Nanobody design against an EthD family reductase

The target is an EthD family reductase from Betaproteobacteria, possibly a single domain of it: MIKVVSLWALPAGMSEDEFESWYVGKHIGDAQKIPGLRRYTVNRVVPEERANTRFYRMAELGFDTMDAARAAFESEEWRYAFADAKRYIGEFMRFYFDSTDIKR

The starting nanobody, numbered sequentially along its chain: QVQLQESGGGLVQAGGSLRLSCVASGRSISNDKVVWFRQAPGKERKFVAAILDDTLFYAESVKGRFTISRDNAKNTVHLQMNSLKPEDTAVYYCHSYDVSKREDYWGKGTQVTVSS

Predicted starting complex, target first:
């Protein structure tokens, strides 16, 4: 399983409320449409930890293969979602992991 | 054409409850991302709650007090607001996003006033 992790900060001057209205109301739906997406988890830094990091949210996207992940990020669906996201995302990092789930 | 209509606002004492409704006409919103937000005079618009299919999102300030729900048979999204505080006083707006068409729809808002 390939897991893509995206971390980002709020842009300078943007409130959490403005970001959340866009993120939840539009972005998640657009991102769900990218091809080959098998799993999608959205994460928000817990309130108690907001002062301890510059990052605000993290997304996890699961794909079967690296080729599937690359095709997803070259898709029209992603290009639209990313272009729409540009004014809502400050510092941004993306990582690709070979992921293994451990049974509980 | 497509319209969203909020209702259920009004004047209520602190500690009371209100139930807001957002009714859509002109299309089904059963597959839309629906967001409630609020705006107090002179303040920026604030996210309150959202429903994406069966997934629910809440602003921290309303968790445990507000509940969002969808009634697809009536093409309606509700916001149940309990334990209301004066700080909840605002105009409440619903917003619906059609992912397939990439189109936004907005209601005109309903006033909620919570007295001390």
């Amino acid at each position: 399983m390939i897991k893509v992790v995206s971390l980002w900060a709020l842009p300078a001057g943007m409130s959490e409320d403005e970001f959340e209205s866009w993120y939840v109301g539009k972005h998640i739906g657009d991102a769900q449409k990218i091809p080959g997406l098998r799993r999608y988890t959205v994460n928000r830094v817990v309130p108690e930890e907001r002062a301890n990091t510059r990052f605000y949210r993290m997304a996890e996207l699961g794909f079967d293969t690296m080729d599937a992940a690359r095709a997803a990020f070259e898709s029209e669906e992603w290009r639209y979602a990313f272009a729409d996201a540009k004014r809502y995302i400050g510092e941004f990092m993306r990582f690709y992991f070979d992921s293994t789930d451990i049974k509980r | 054409q497509v319209q969203l209509q909020e209702s259920g606002g009004g004047l209520v004492q602190a500690g009371g409850s209100l139930r807001l409704s957002c009714v859509a006409s002109g299309r089904s919103i059963s597959n839309d991302k629906v967001v409630w937000f609020r705006q107090a005079p002179g303040k920026e618009r604030k996210f309150v709650a959202a429903i994406l299919d069966d997934t629910l999102f809440y602003a921290e300030s309303v968790k445990g007090r507000f509940t969002i729900s969808r009634d697809n048979a009536k093409n309606t999204v509700h916001l149940q607001m309990n334990s209301l505080k004066p700080e909840d006083t605002a105009v409440y707006y619903c917003h619906s996003y059609d992912v397939s068409k990439r189109e936004d729809y907005w209601g005109k808002g309903t006033q909620v006033t919570v007295s001390s």

All structures and binding outcomes here come from computation, and none has been measured.

Predicted binding by the Ala50→Gln + Leu52→Pro + Tyr58→Arg variant falls far short of that of the parent, the best design so far and here the starting nanobody. All three positions are in CDR2. In the parent, Ala50 grazes target Val24, Leu52 packs against target Val24 and Ile28, and Tyr58 has no steady contact. The variant has no reliable pose. Glutamine may crowd this hydrophobic patch and proline may distort the loop, but their effects cannot be separated.

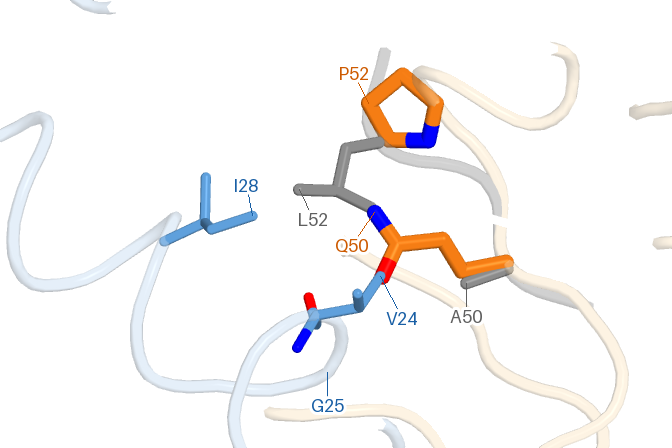
Leu52→Pro and Ala50→Gln overlaid on the parent's pose near target Val24, Gly25 and Ile28, with old side chains gray, new ones orange and target residues blue. Throughout, dashed lines are the polar contacts of just the one model drawn; a bond that most other predictions lack is treated as absent in the text.

Adding Arg102→Tyr to the binder should make binding much weaker. Arg102, in CDR3, forms a salt bridge with target Glu76 and lies against target Tyr80. With tyrosine, the model cannot place the binder confidently. A ring could in principle still pack, but it carries no positive charge, so the missing salt bridge is a likely cause.

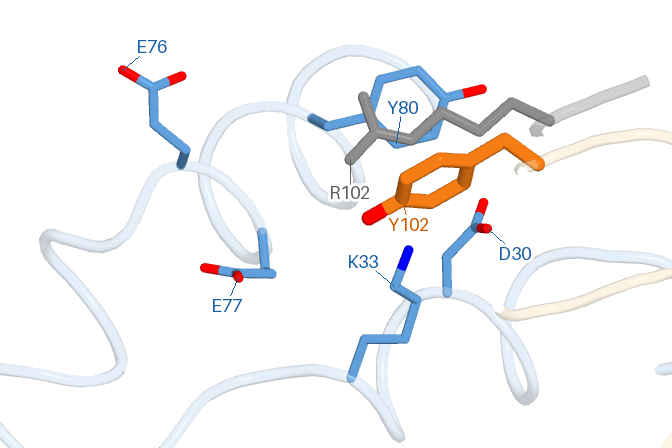
Arg102→Tyr with target Glu76, Glu77 and Tyr80.

The Val35→Thr + Tyr58→Asn + Tyr97→His variant is built from the same parent and is predicted to be by far the weaker binder. Val35 in CDR1 only brushes target Gly25, whereas Tyr97 in CDR3 packs against target Lys26 and Asp30 and hydrogen bonds to Asp30. No dependable pose emerges. The shorter histidine may not reach those partners, though the other substitutions could contribute.

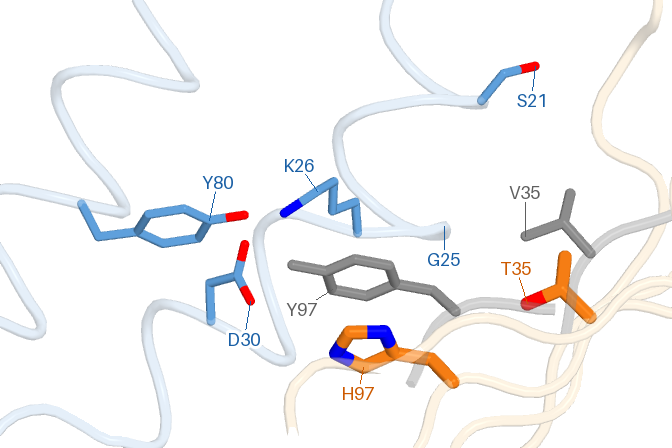
Tyr97→His and Val35→Thr with target Gly25, Lys26 and Asp30.

The computed affinity of the Tyr58→Trp + Val99→Lys + Arg102→His variant comes out far behind the parent's. Val99, in CDR3, normally rests on target Gly29 and Lys33. The variant's pose is uncertain, but a lysine here could be repelled by target Lys33, and the mostly neutral histidine is a poor replacement for arginine opposite target Glu76.

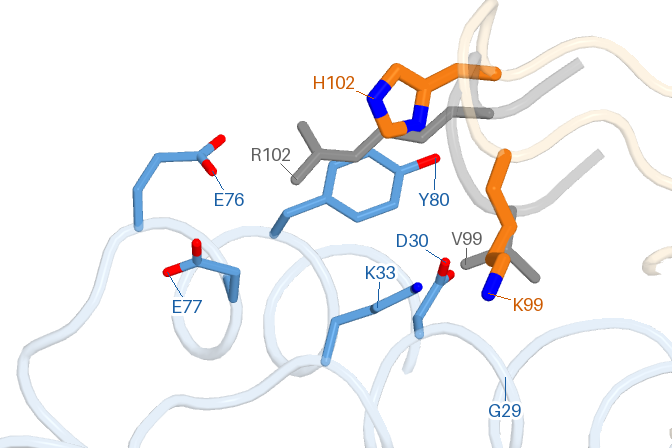
Arg102→His and Val99→Lys overlaid on the parent's pose near target Gly29, Lys33, Glu76 and Tyr80.

The binder is changed by Lys33→Asn + Leu52→Tyr + Tyr97→Ile, and predicted binding is impaired. The binder's own Lys33, in CDR1, packs on target Gly29 and hydrogen bonds to target Gln32; asparagine keeps only the hydrogen bond. Tyr52 retains the contact with target Ile28 and hydrogen bonds to the backbone of target Val24. Ile97 gives up target Lys26 and Asp30 and merely skims Gly29 and Gln32. The pose shifts, taking binder Phe57 off target Val42 and binder Val99 off target Gly29. The new backbone bond apparently does not offset these losses.

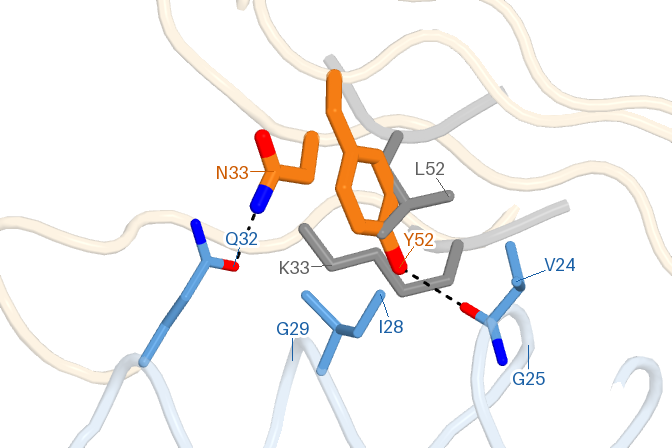
Leu52→Tyr and Lys33→Asn with target Val24, Ile28, Gly29 and Gln32.

Given Lys33→Leu alone, the binder's modelled binding drops sharply. Leucine cannot make the lysine's hydrogen bond to target Gln32, and its branched end may sit poorly against the helix around target Gly29. With no trustworthy pose, the contacts cannot say which matters.

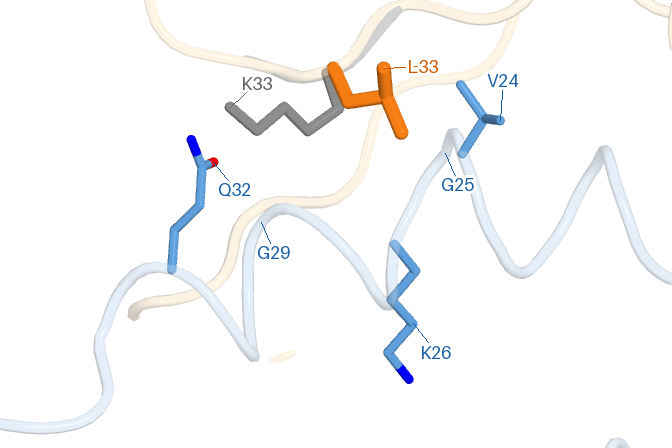
Lys33→Leu overlaid on the parent's pose near target Gly25, Gly29 and Gln32.

Predicted binding by the Tyr58→Glu variant resembles that of the parent. Neither side chain contacts the target steadily, which probably explains why so different a residue is tolerated. A like-charge approach between binder Lys63 and target Arg44 disappears without evident benefit. The substitution is not kept.

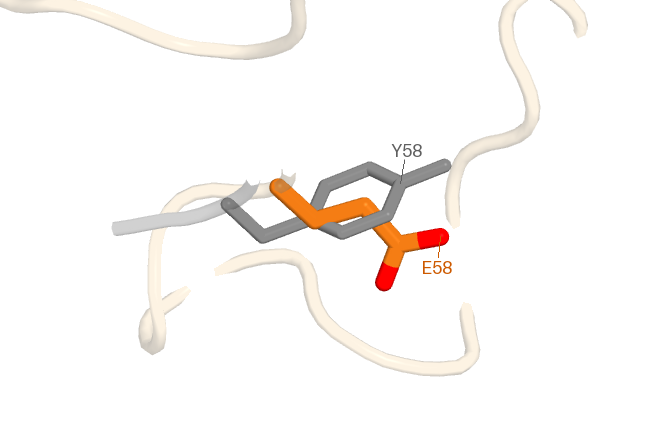
Tyr58→Glu, with no target residue close enough to be drawn.

Adding Asn31→Asp + Lys33→Arg + Val99→Gly should weaken binding greatly. Asn31, in CDR1, has no steady target contact to lose, and no convincing pose is found for the variant. Arginine keeps the charge at binder position 33 but adds bulk, while glycine removes the side chain that covered target Gly29 and Lys33 and may loosen CDR3. None can be singled out.

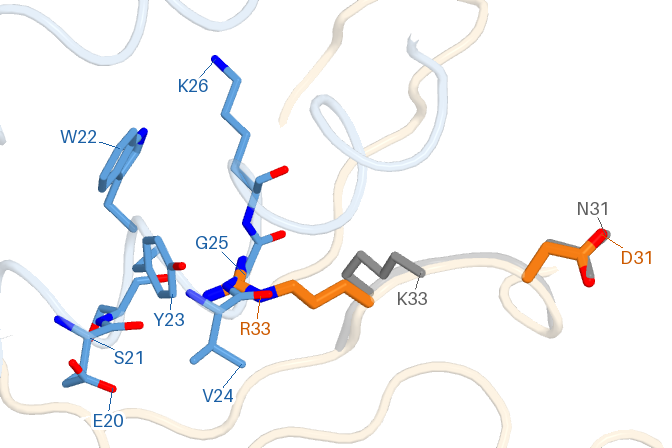
Lys33→Arg and Asn31→Asp overlaid on the parent's pose near target Val24, Gly25 and Lys26.

The Arg102→Thr variant, again built from the starting nanobody, is expected to be a much weaker binder. Its placement is unresolved. Threonine is short and neutral, so it probably supplies neither the ion pair with target Glu76 nor the packing on target Tyr80.

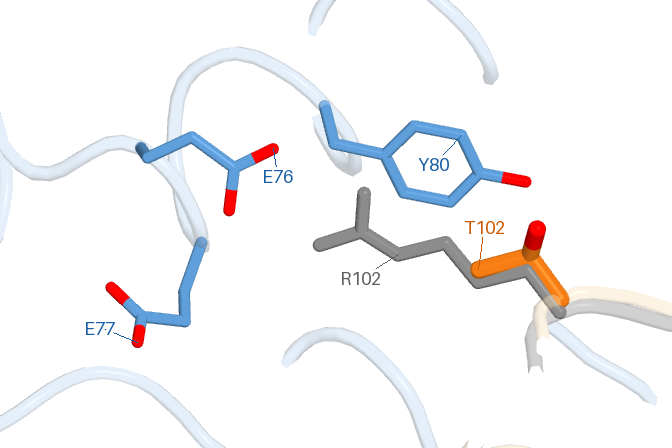
Arg102→Thr overlaid on the parent's pose near target Glu76, Glu77 and Tyr80.

The predicted affinity of the Arg102→Trp variant comes out well behind the parent's, again without a reliable pose. Tryptophan offers ample surface for target Tyr80 but no charge for target Glu76. Small and large neutral residues have now both fared badly here, suggesting that size cannot replace the charge.

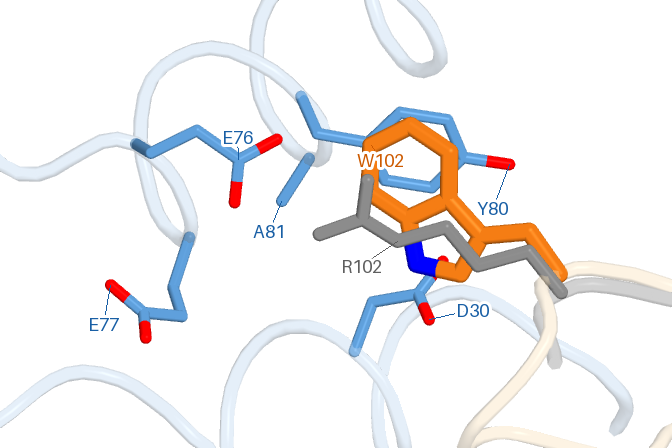
Arg102→Trp overlaid on the parent's pose near target Glu76, Glu77 and Tyr80.

The binder is changed in CDR3 by Val99→Pro + Ser100→Asp + Lys101→Ser, and predicted binding is enhanced. Pro99 keeps valine's packing on target Gly29 but not on target Lys33. That lysine now forms a salt bridge with binder Asp100, where serine had no steady contact. Position 101 stays out of steady contact before and after. The new ion pair is a plausible source of the gain, and proline may stiffen the loop, but neither is tested alone. This design becomes the parent, with all three substitutions.

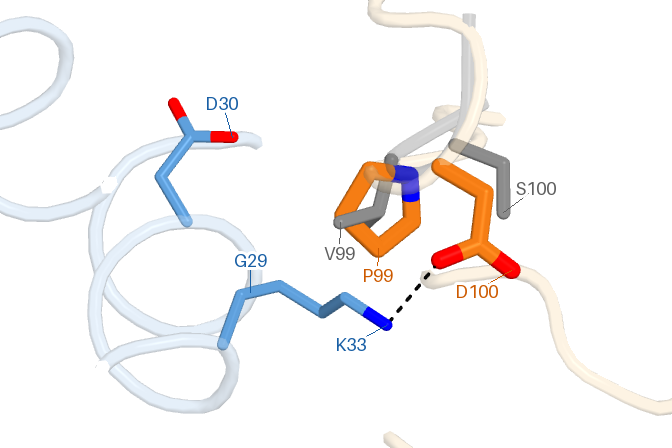
Val99→Pro and Ser100→Asp with target Gly29, Asp30 and Lys33.

Given Arg102→Trp on this new parent, modelled binding drops steeply. Arg102 still pairs with target Glu76 and packs on target Tyr80 in the parent, and replacing it again leaves the pose uncertain. The added salt bridge from Asp100 does not seem to make this one dispensable.

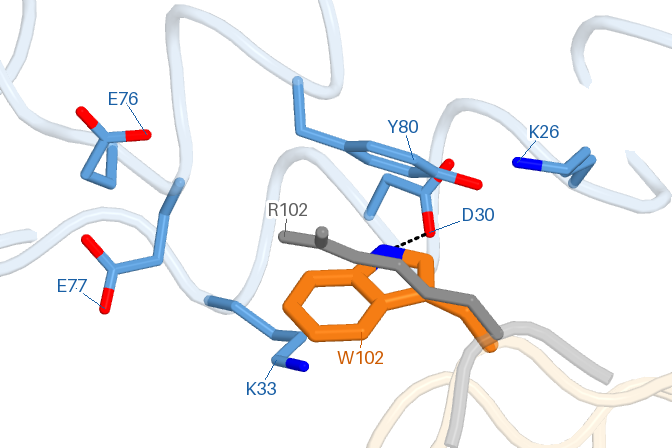
Arg102→Trp with target Lys33, Glu76, Glu77 and Tyr80.

Predicted binding by the Tyr97→Arg variant trails the parent's by a wide margin, and the binder has no settled placement. Arginine might have paired with target Asp30, but it would also bring positive charge close to target Lys26. Tyrosine, with a neutral ring for packing and a hydroxyl for hydrogen bonding, seems better suited to this mixed-charge site.

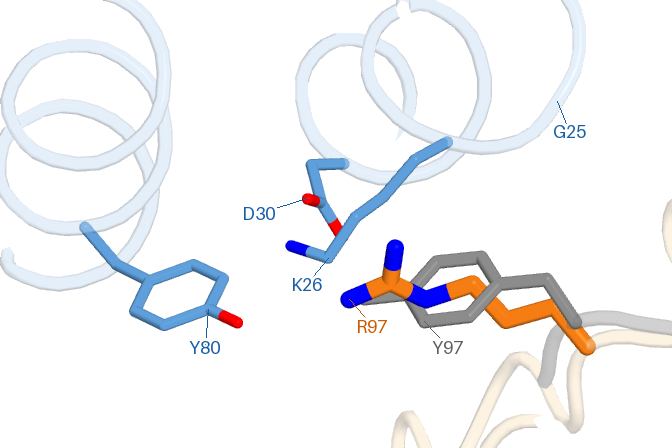
Tyr97→Arg overlaid on the parent's pose near target Lys26, Asp30 and Tyr80.

Adding Leu52→Phe + Tyr97→Val + Asp100→Gly should make binding far weaker. In this parent, Leu52 packs on target Ile28 alone, and phenylalanine keeps the position hydrophobic. Valine, however, lacks the reach and hydroxyl that tyrosine uses at target Asp30, and glycine cannot pair with target Lys33. No credible pose results, and the blame cannot be apportioned.

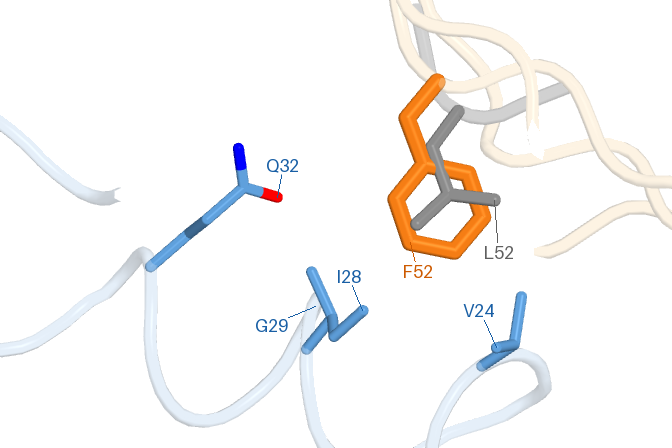
Leu52→Phe with target Val24, Ile28, Gly29 and Gln32.

The Leu52→Tyr + Tyr97→Glu + Pro99→Gln variant is built from the current parent and is computed to be much the weaker binder. Tyr52 again hydrogen bonds to the backbone of target Val24 and packs on target Ile28 and Gly29. Gln99 trades proline's packing on Gly29 for a backbone hydrogen bond with target Lys33. Glu97, however, puts a negative charge beside target Asp30. Target Lys33 loses its salt bridge with binder Asp100 and now lies near the like-charged binder Arg102. Binder Lys33 also loses target Gln32, and binder Phe37 leaves target Ser21. The repulsions and lost contacts probably outweigh the new hydrogen bonds.

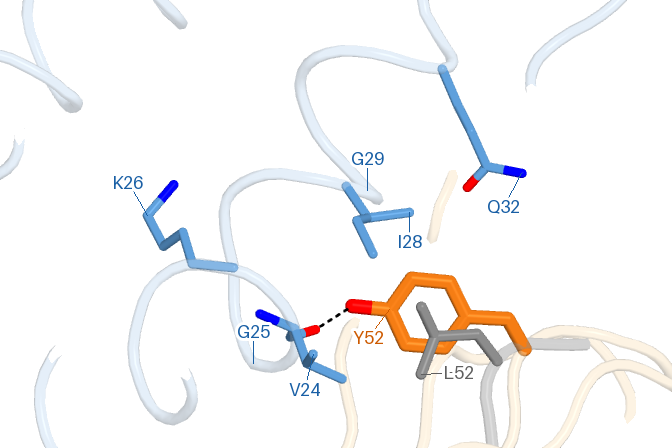
Leu52→Tyr with target Val24, Ile28 and Gly29.

The expected affinity of the Tyr97→Arg + Asp100→Asn + Arg102→His variant comes out far behind the parent's. The model offers no firm pose. Tyr97→Arg was already very damaging alone, and the other substitutions remove the charges that pair with target Lys33 and Glu76.

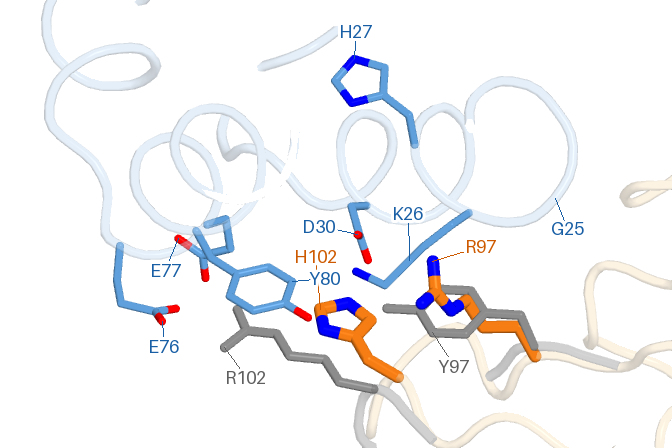
Tyr97→Arg and Arg102→His overlaid on the parent's pose near target Lys26, Asp30, Glu76 and Tyr80.

The binder is changed by Lys33→Val, and predicted binding is enhanced. Valine packs on target Gly25 in place of the lysine's contacts with target Gly29 and Gln32, so the hydrogen bond to Gln32 is not essential in this parent. Binder Pro99 gains packing on target Lys33, while binder Phe57 loses target Val42. A compact side chain may fit well where glycine leaves the helix surface open. Leucine fared very differently, but on the earlier parent, so either shape or context could explain the contrast. The substitution is kept.

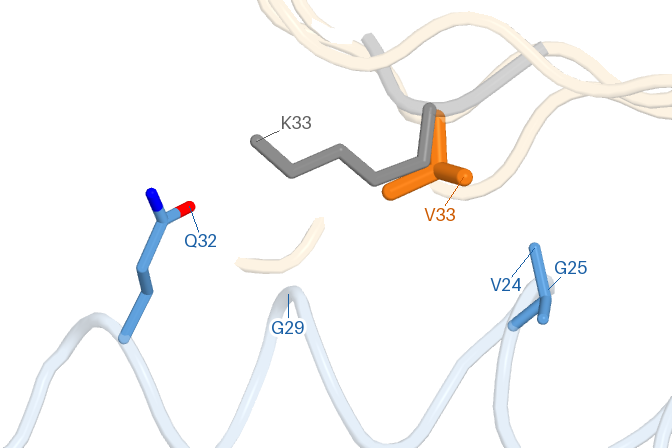
Lys33→Val with target Val24, Gly25, Gly29 and Gln32.

The best design overall carries Lys33→Val + Val99→Pro + Ser100→Asp + Lys101→Ser. It has a confidently modelled interface and is predicted to bind far better than the starting nanobody.

Its sequence: QVQLQESGGGLVQAGGSLRLSCVASGRSISNDVVVWFRQAPGKERKFVAAILDDTLFYAESVKGRFTISRDNAKNTVHLQMNSLKPEDTAVYYCHSYDPDSREDYWGKGTQVTVSS

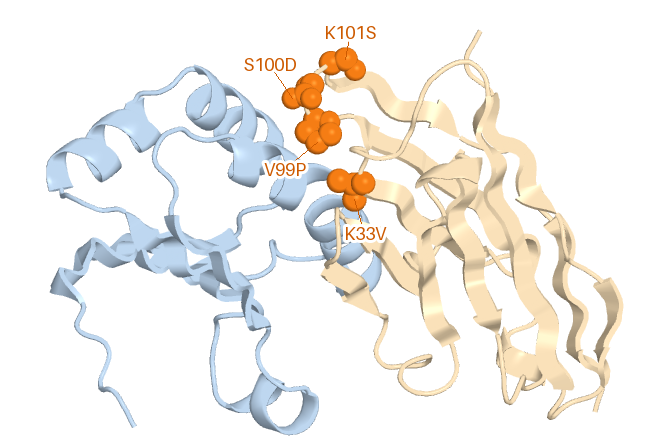
The whole final complex, with the target pale blue, the binder pale orange and side chains that differ from the start shown as orange spheres.

The predictions favor a binder that covers the target's helical surface from Ser21 to Lys33 and reaches across to Glu76 and Tyr80. The strongest evidence is for arginine at binder position 102, facing Glu76 and Tyr80, and tyrosine at 97, packing and hydrogen bonding with Lys26 and Asp30. Compact valine at 33 is favored over the target's Gly25. Proline at 99 and aspartate at 100, supported only as a group with Ser101, supply packing on target Gly29 and a counter-charge for target Lys33.

Around these, binder Phe37, Phe47 and Phe57 cover target Ser21, Val24 and Ile28, while binder Glu44, Lys46 and Glu60 make polar contacts with target Ser15, Asp17 and Arg44, respectively. None of these positions was varied. The predictions argue against neutral residues at binder position 102, charged or short ones at 97, leucine at 33 in the starting context, and new hydrogen bonds that come with lost packing or like charges side by side.